An arginine stands out among the acidic and hydrophobic residues of this site on the target, a PspA-associated domain-containing protein from Actinomycetes. The binder is a helical, 75-residue minibinder. All structures and binding effects here come from a computer model's assessment of the interface, and none is measured.

Target sequence: MIIRIMGEGQWDVPDSALSELNTIDGHVEHAVAGGVQAELTEALTRLAATVREHGRQVPDDEIIDSDLIVPDVNATVEEVSVLLADSNSGEGLIPG

Starting binder: EPSKKEIKQILEKLINSGYEGFKIALEMMIAMAKAKGSQFVNDIIELKKEHEKPGKATKKMVKTAKALMKRVLSD

Each mutant is compared with the parent sequence, the best design up to that point.

Q: Binder Asp43 salt-bridges target Arg4, touches Met6 and hydrogen-bonds to the Gly7 backbone; binder Lys49 bonds to the target's Ile63 backbone. Up, down, or flat: binding after D43W and K49W?

A: Far down, in the prediction, with no reliable pose. Two bulky rings probably cannot replace these polar contacts.

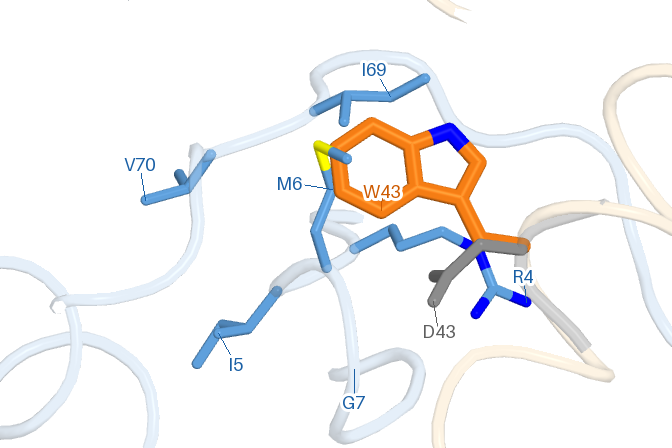
D43W laid onto the parent's pose, with the old side chain gray, the new one orange and target residues including Arg4, Met6 and Gly7 blue. The close-ups each come from a single predicted structure, whose polar contacts are dashed; the text goes by what most predictions agree on, which may be fewer bonds.

Q: Binder Glu46 pairs with target Arg4 and contacts Ile63 and Ser66; binder Leu68 rests against target Met6. Are E46D and L68R expected to increase affinity?

A: No; a large decrease is expected. The model cannot place the binder reliably. Shortening the acid, putting charge beside methionine, or both may be responsible.

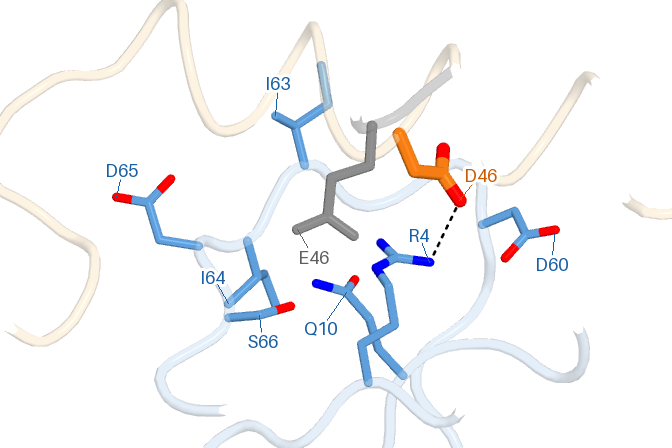
E46D near target Arg4, Ile63 and Ser66.

Q: Binder Asp43 pairs with target Arg4, while binder Lys63 touches target Val82 and salt-bridges Asp86. If we make D43Y and K63H, do we lose affinity?

A: Yes, predicted affinity falls steeply. No dependable pose emerges, plausibly because both mutations remove a salt-bridging charge.

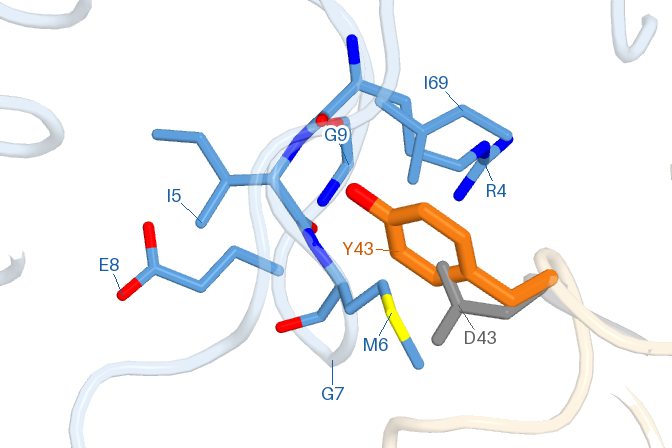
D43Y laid onto the parent's pose, beside target Arg4, Met6 and Gly7.

Q: Binder Asn42 and Lys49 both contact target Ile63. Suppose N42D and K49R were introduced. What would happen to binding?

A: Probably little predicted change, so the parent sequence stays. Asp42 still touches target Ile63, while Arg49 bonds to the Ile63 and Ile64 backbones and pairs with Asp65. The extra contacts bring no evident benefit.

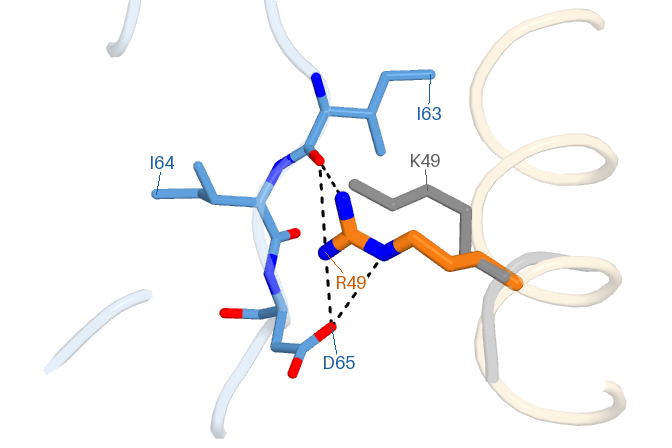
K49R beside target Ile63, Ile64 and Asp65.

Q: Binder Glu50 and Ser74 have no lasting contact with the target. Up, down, or flat: binding after E50V and S74N?

A: Up, the model predicts, and both mutations are kept. Val50 grazes target Asp65, and binder Asn74 remains free. Removing negative charge near an acidic loop may help, though neither mutation is tested alone.

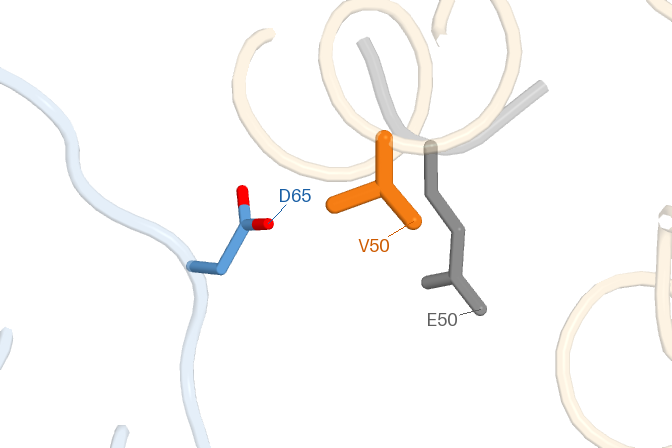
E50V beside target Asp65.

Q: Binder Glu46 contacts target Arg4, Gln10, Ile63 and Ser66; binder Ala67 just brushes target Met6. Are E46H and A67F expected to increase affinity?

A: Yes, an increase is expected, and both join the parent sequence. His46 hydrogen-bonds to target Arg4 and the Ile64 backbone and touches Asp60. Phe67 nestles among target Met6, Pro71, Ala75, Glu79 and Leu83, while binder Lys60 gains bonds to target Asp65 and Ser66. Filling a largely hydrophobic patch plausibly helps, but the credit belongs to the pair.

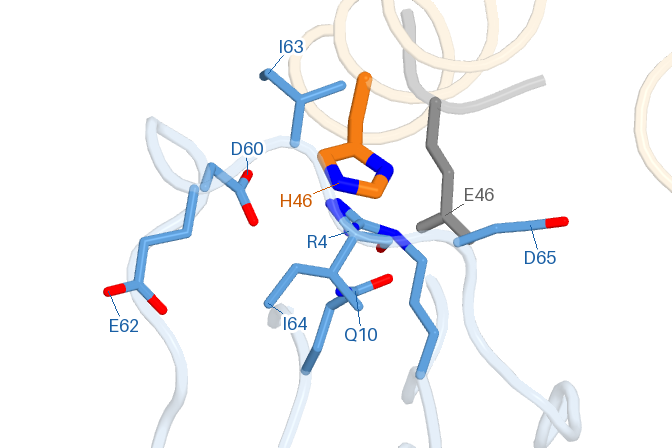
E46H near target Arg4, Asp60 and Ile64.

Q: Binder Lys63 contacts target Leu83 and Asp86, and binder Phe67 fills that patch. If we make K63Y and F67R, do we lose affinity?

A: Yes, computed affinity falls. Tyr63 still contacts target Leu83 and Asp86, but Arg67 reaches only Ile69 and Leu83. Losing the ring's packing is a likely cause.

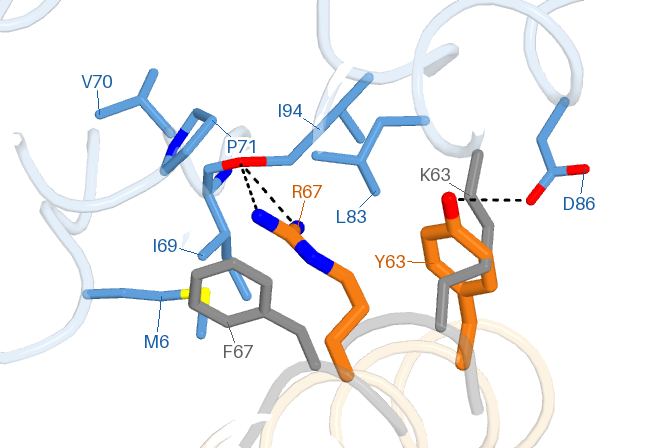
F67R and K63Y near target Met6, Ile69, Leu83 and Asp86.

Q: Binder Phe40 covers target Met6, Gly7 and Asp72, next to binder Asp43 and its salt bridge. Suppose F40N and D43T were introduced. What would happen to binding?

A: It would be expected to weaken greatly. The pose becomes uncertain, perhaps because hydrophobic cover and charge pairing disappear together.

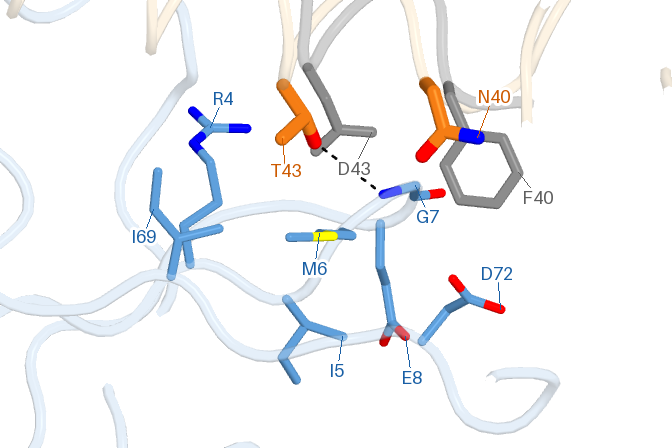
D43T and F40N near target Arg4, Met6, Gly7 and Asp72.

Q: Binder His46 contacts target Arg4, Asp60 and Ile64. Up, down, or flat: binding after H46Q?

A: Down, as modelled. Gln46 leans on target Arg4 and bonds to the Glu62 backbone, but loses the Arg4 and Ile64 hydrogen bonds and the Asp60 contact. Histidine's compact polar ring seems to fit better.

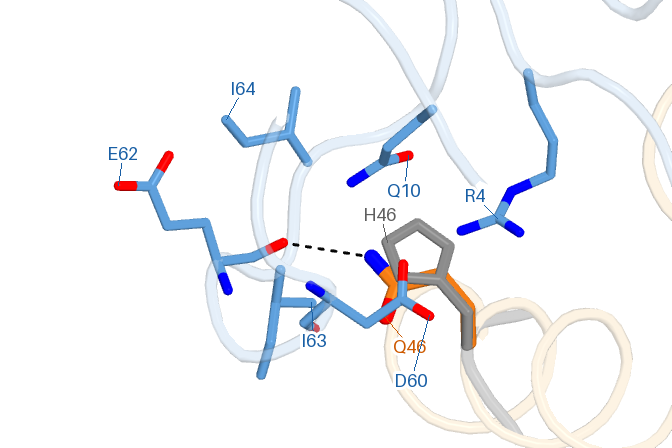
H46Q near target Arg4, Asp60 and Glu62.

Q: Binder Asp43 engages target Arg4, Met6 and Gly7; binder Lys49 lies against target Ile63. Are D43F and K49A expected to increase affinity?

A: No; a sharp decrease is expected. Ala49 still touches target Ile63, and Phe43 meets Arg4, Met6 and Ile69. Packing apparently cannot repay the lost salt bridge and backbone hydrogen bond.

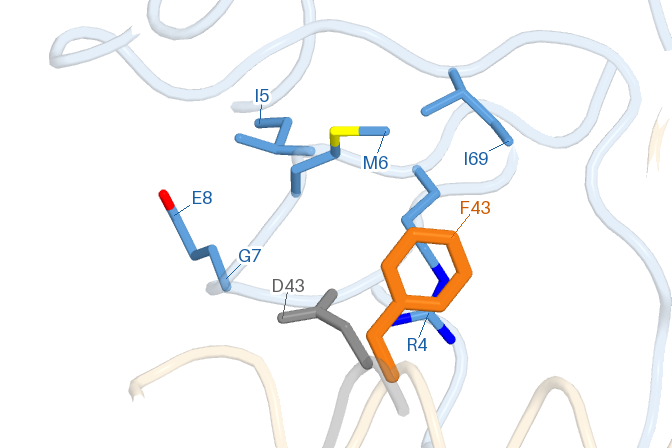
D43F near target Arg4, Met6 and Ile69.

Q: Binder His46 hydrogen-bonds to target Arg4, and binder Val50 rests on target Asp65. If we make H46Y and V50H, do we lose affinity?

A: Yes, predicted affinity falls. Tyr46 contacts target Arg4, Ser66 and Ile69 without the Arg4 hydrogen bond, and His50 scarcely reaches Asp65. Binder Lys60 loses its bonds to target Asp65 and Ser66, suggesting that the larger rings disturb the fit along this loop.

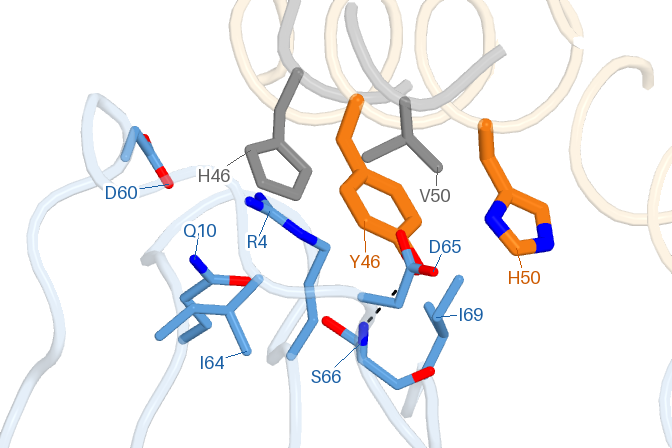
H46Y and V50H near target Arg4, Asp65 and Ser66.

Q: Binder Lys70 only skims target Glu79. Suppose K70L were introduced. What would happen to binding?

A: It is predicted to improve greatly, and K70L is carried forward. Leu70 settles against target Glu79 and Val82. Binder Lys63, Arg71 and Asn74 gain contacts with target Ala85, Ala75 and Glu79, respectively. Despite its acid, this part of the target helix seems to prefer a branched nonpolar partner.

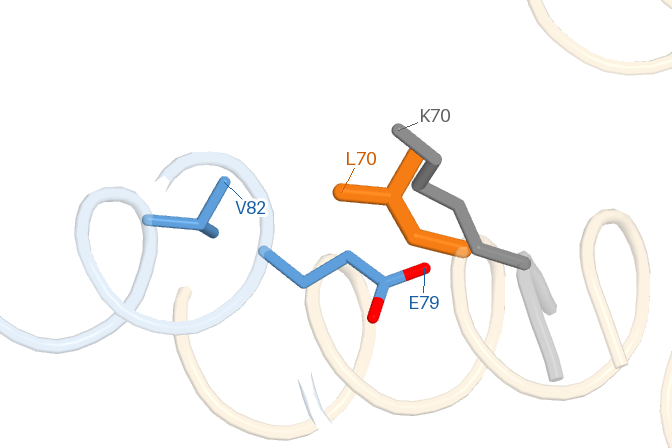
K70L beside target Glu79 and Val82.

Q: Binder Asp43 pairs with target Arg4, and binder Val50 touches target Asp65. Up, down, or flat: binding after D43Y and V50R?

A: Steeply down, by prediction. Arg50 salt-bridges target Asp65, and Tyr43 bonds to the target's Glu8 and Gly9 backbones. However, target Arg4 loses both its salt bridge and its contact with binder His46, which probably outweighs those gains.

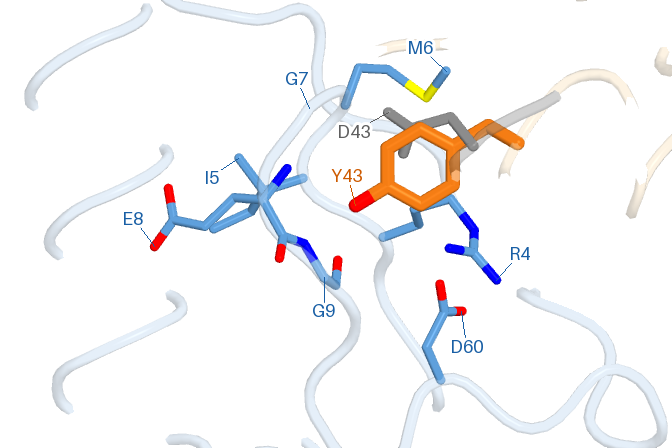
D43Y near target Arg4, Glu8 and Gly9.

Q: Binder Asn42 brushes target Arg4 and Asp60; binder Arg71 salt-bridges target Asp72 and Glu79. Are N42W and R71F expected to increase affinity?

A: No; a large drop is expected. Trp42 finds no stable partner, while Phe71 lies against target Met6, Ala75 and Glu79. The missing salt bridges are a likely cost, including one from binder Lys60 to target Asp65.

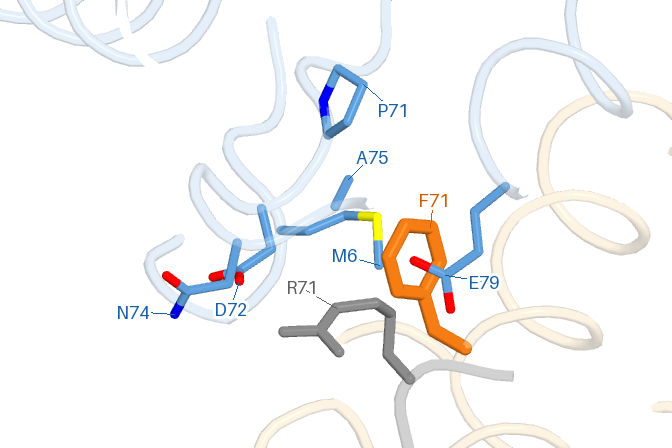
R71F near target Met6, Asp72, Ala75 and Glu79.

Q: Binder Phe67 occupies the patch around target Met6, and binder Arg71 pairs with the neighbouring acids. If we make F67Y and R71H, do we lose affinity?

A: Yes, modelled affinity falls sharply. Tyr67 keeps the ring's contacts and adds a bond to the target's Asp72 backbone. His71 hydrogen-bonds to target Glu79 but forms no salt bridge, again suggesting that arginine's charge matters.

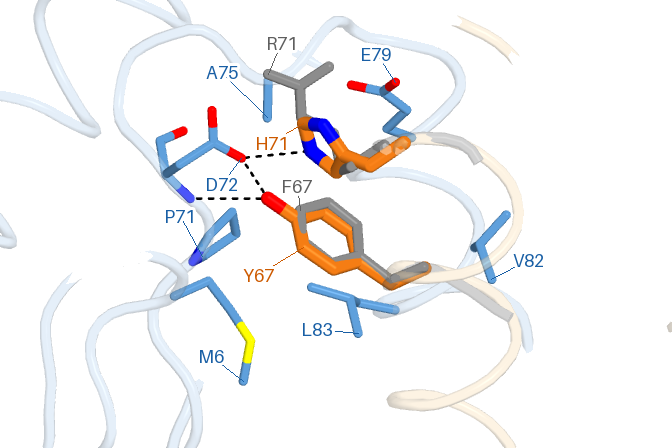
F67Y and R71H near target Met6, Asp72 and Glu79.

Q: Neither Glu1 nor Pro54 of the binder steadily touches the target. Suppose E1S and P54K were introduced. What would happen to binding?

A: It would be expected to improve, and both enter the parent sequence. Lys54 salt-bridges target Asp65, while Ser1 remains free. Charge pairing and removing a helical proline could each help, though a contribution from E1S cannot be excluded.

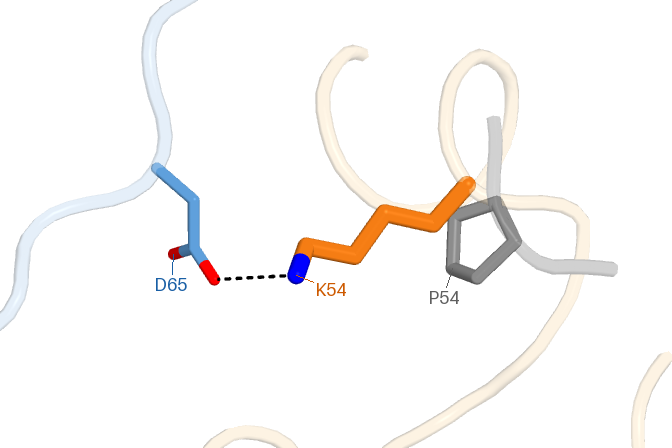
P54K beside target Asp65.

Q: Binder Val50 touches target Asp65; binder Lys63 contacts target Leu83 and Ala85. Up, down, or flat: binding after V50E and K63W?

A: Far down, in the model. Trp63 rests on target Leu83 and Asp86. Glu50 puts negative charge beside target Asp65, which loses its salt bridge to binder Lys60, so repulsion is a plausible cause.

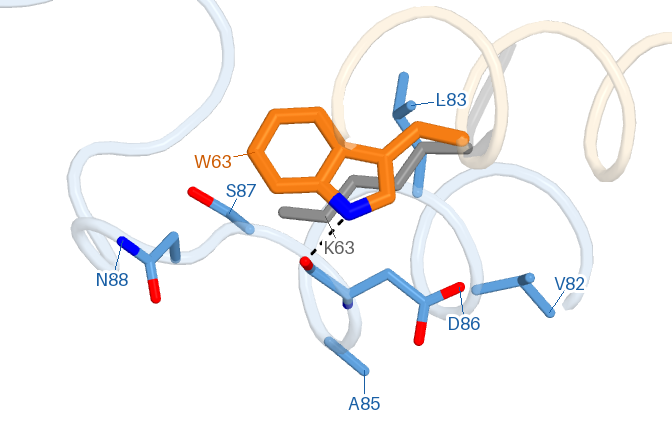
K63W near target Leu83, Ala85 and Asp86.

Q: Binder Thr64 touches target Ile69, and binder Leu70 sits against target Glu79 and Val82. Are T64Y and L70R expected to increase affinity?

A: No; a decrease is expected. Tyr64 adds contact with target Met6, but Arg70 only grazes target Val82. Like lysine, arginine seems unable to supply leucine's packing.

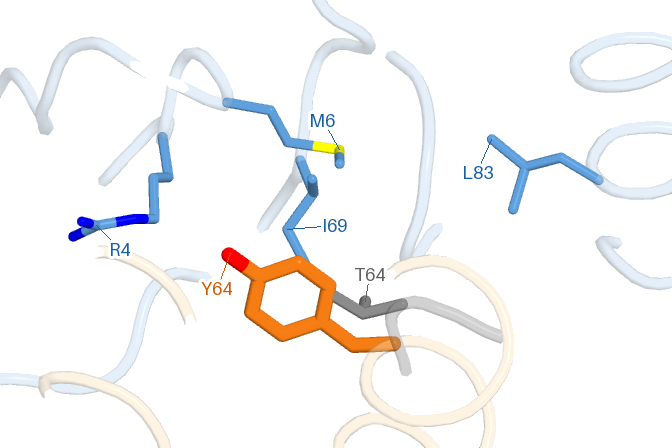
T64Y near target Met6 and Ile69.

Q: Binder Lys53 touches target Ile63 and bonds to its backbone; binder Lys66 hardly reaches target Val82. If we make K53V and K66F, do we lose affinity?

A: No, predicted affinity is roughly kept, and the parent sequence stays. Val53 touches target Ile63 without the hydrogen bond, and Phe66 leans on target Val82. The loss and gain may cancel, or both may be minor.

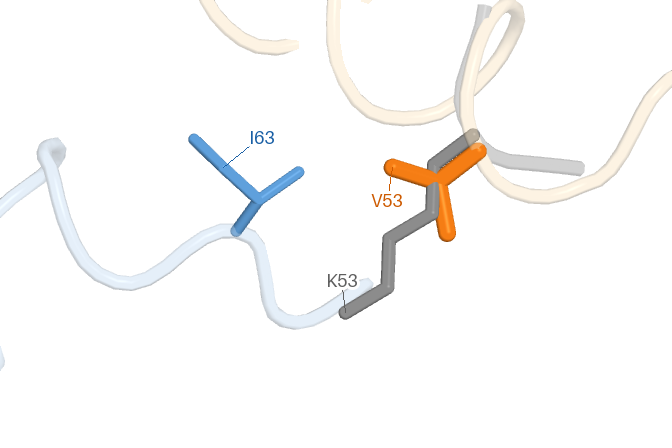
K53V beside target Ile63.

The best design carries E1S, E46H, E50V, P54K, A67F, K70L and S74N. Its predicted binding is far better than that of the start, and its interface is modelled with confidence.

Final binder: SPSKKEIKQILEKLINSGYEGFKIALEMMIAMAKAKGSQFVNDIIHLKKVHEKKGKATKKMVKTAKFLMLRVLND

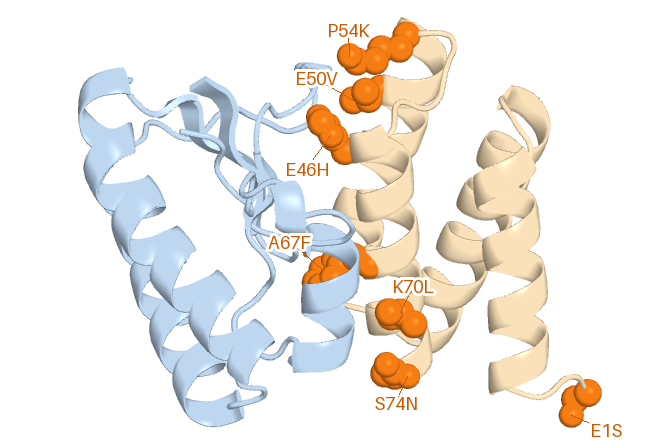
The final complex, with the target pale blue, the binder pale orange and side chains that differ from the start as orange spheres.

The predictions favor a binder that grips this target with its third and fourth helices. On the third, they favor Asp43 and His46 against target Arg4, with binder Phe40 covering target Met6. Near target Asp65, they prefer a small neutral valine at binder position 50 and lysines at 54 and 60. On the fourth helix, they favor hydrophobic Phe67, Leu68 and Leu70 across the surface formed by target Met6, Pro71, Val82 and Leu83, bordered by binder Arg71 pairing with target Asp72 and Glu79.

The clearest evidence is for leucine over lysine at 70 and histidine over glutamine at 46; the other preferences rest on paired mutations or modelled contacts. With that caution, the predictions argue against replacing binder Asp43 or Arg71, putting charge at binder positions 67, 68 or 70, or placing an acid beside target Asp65.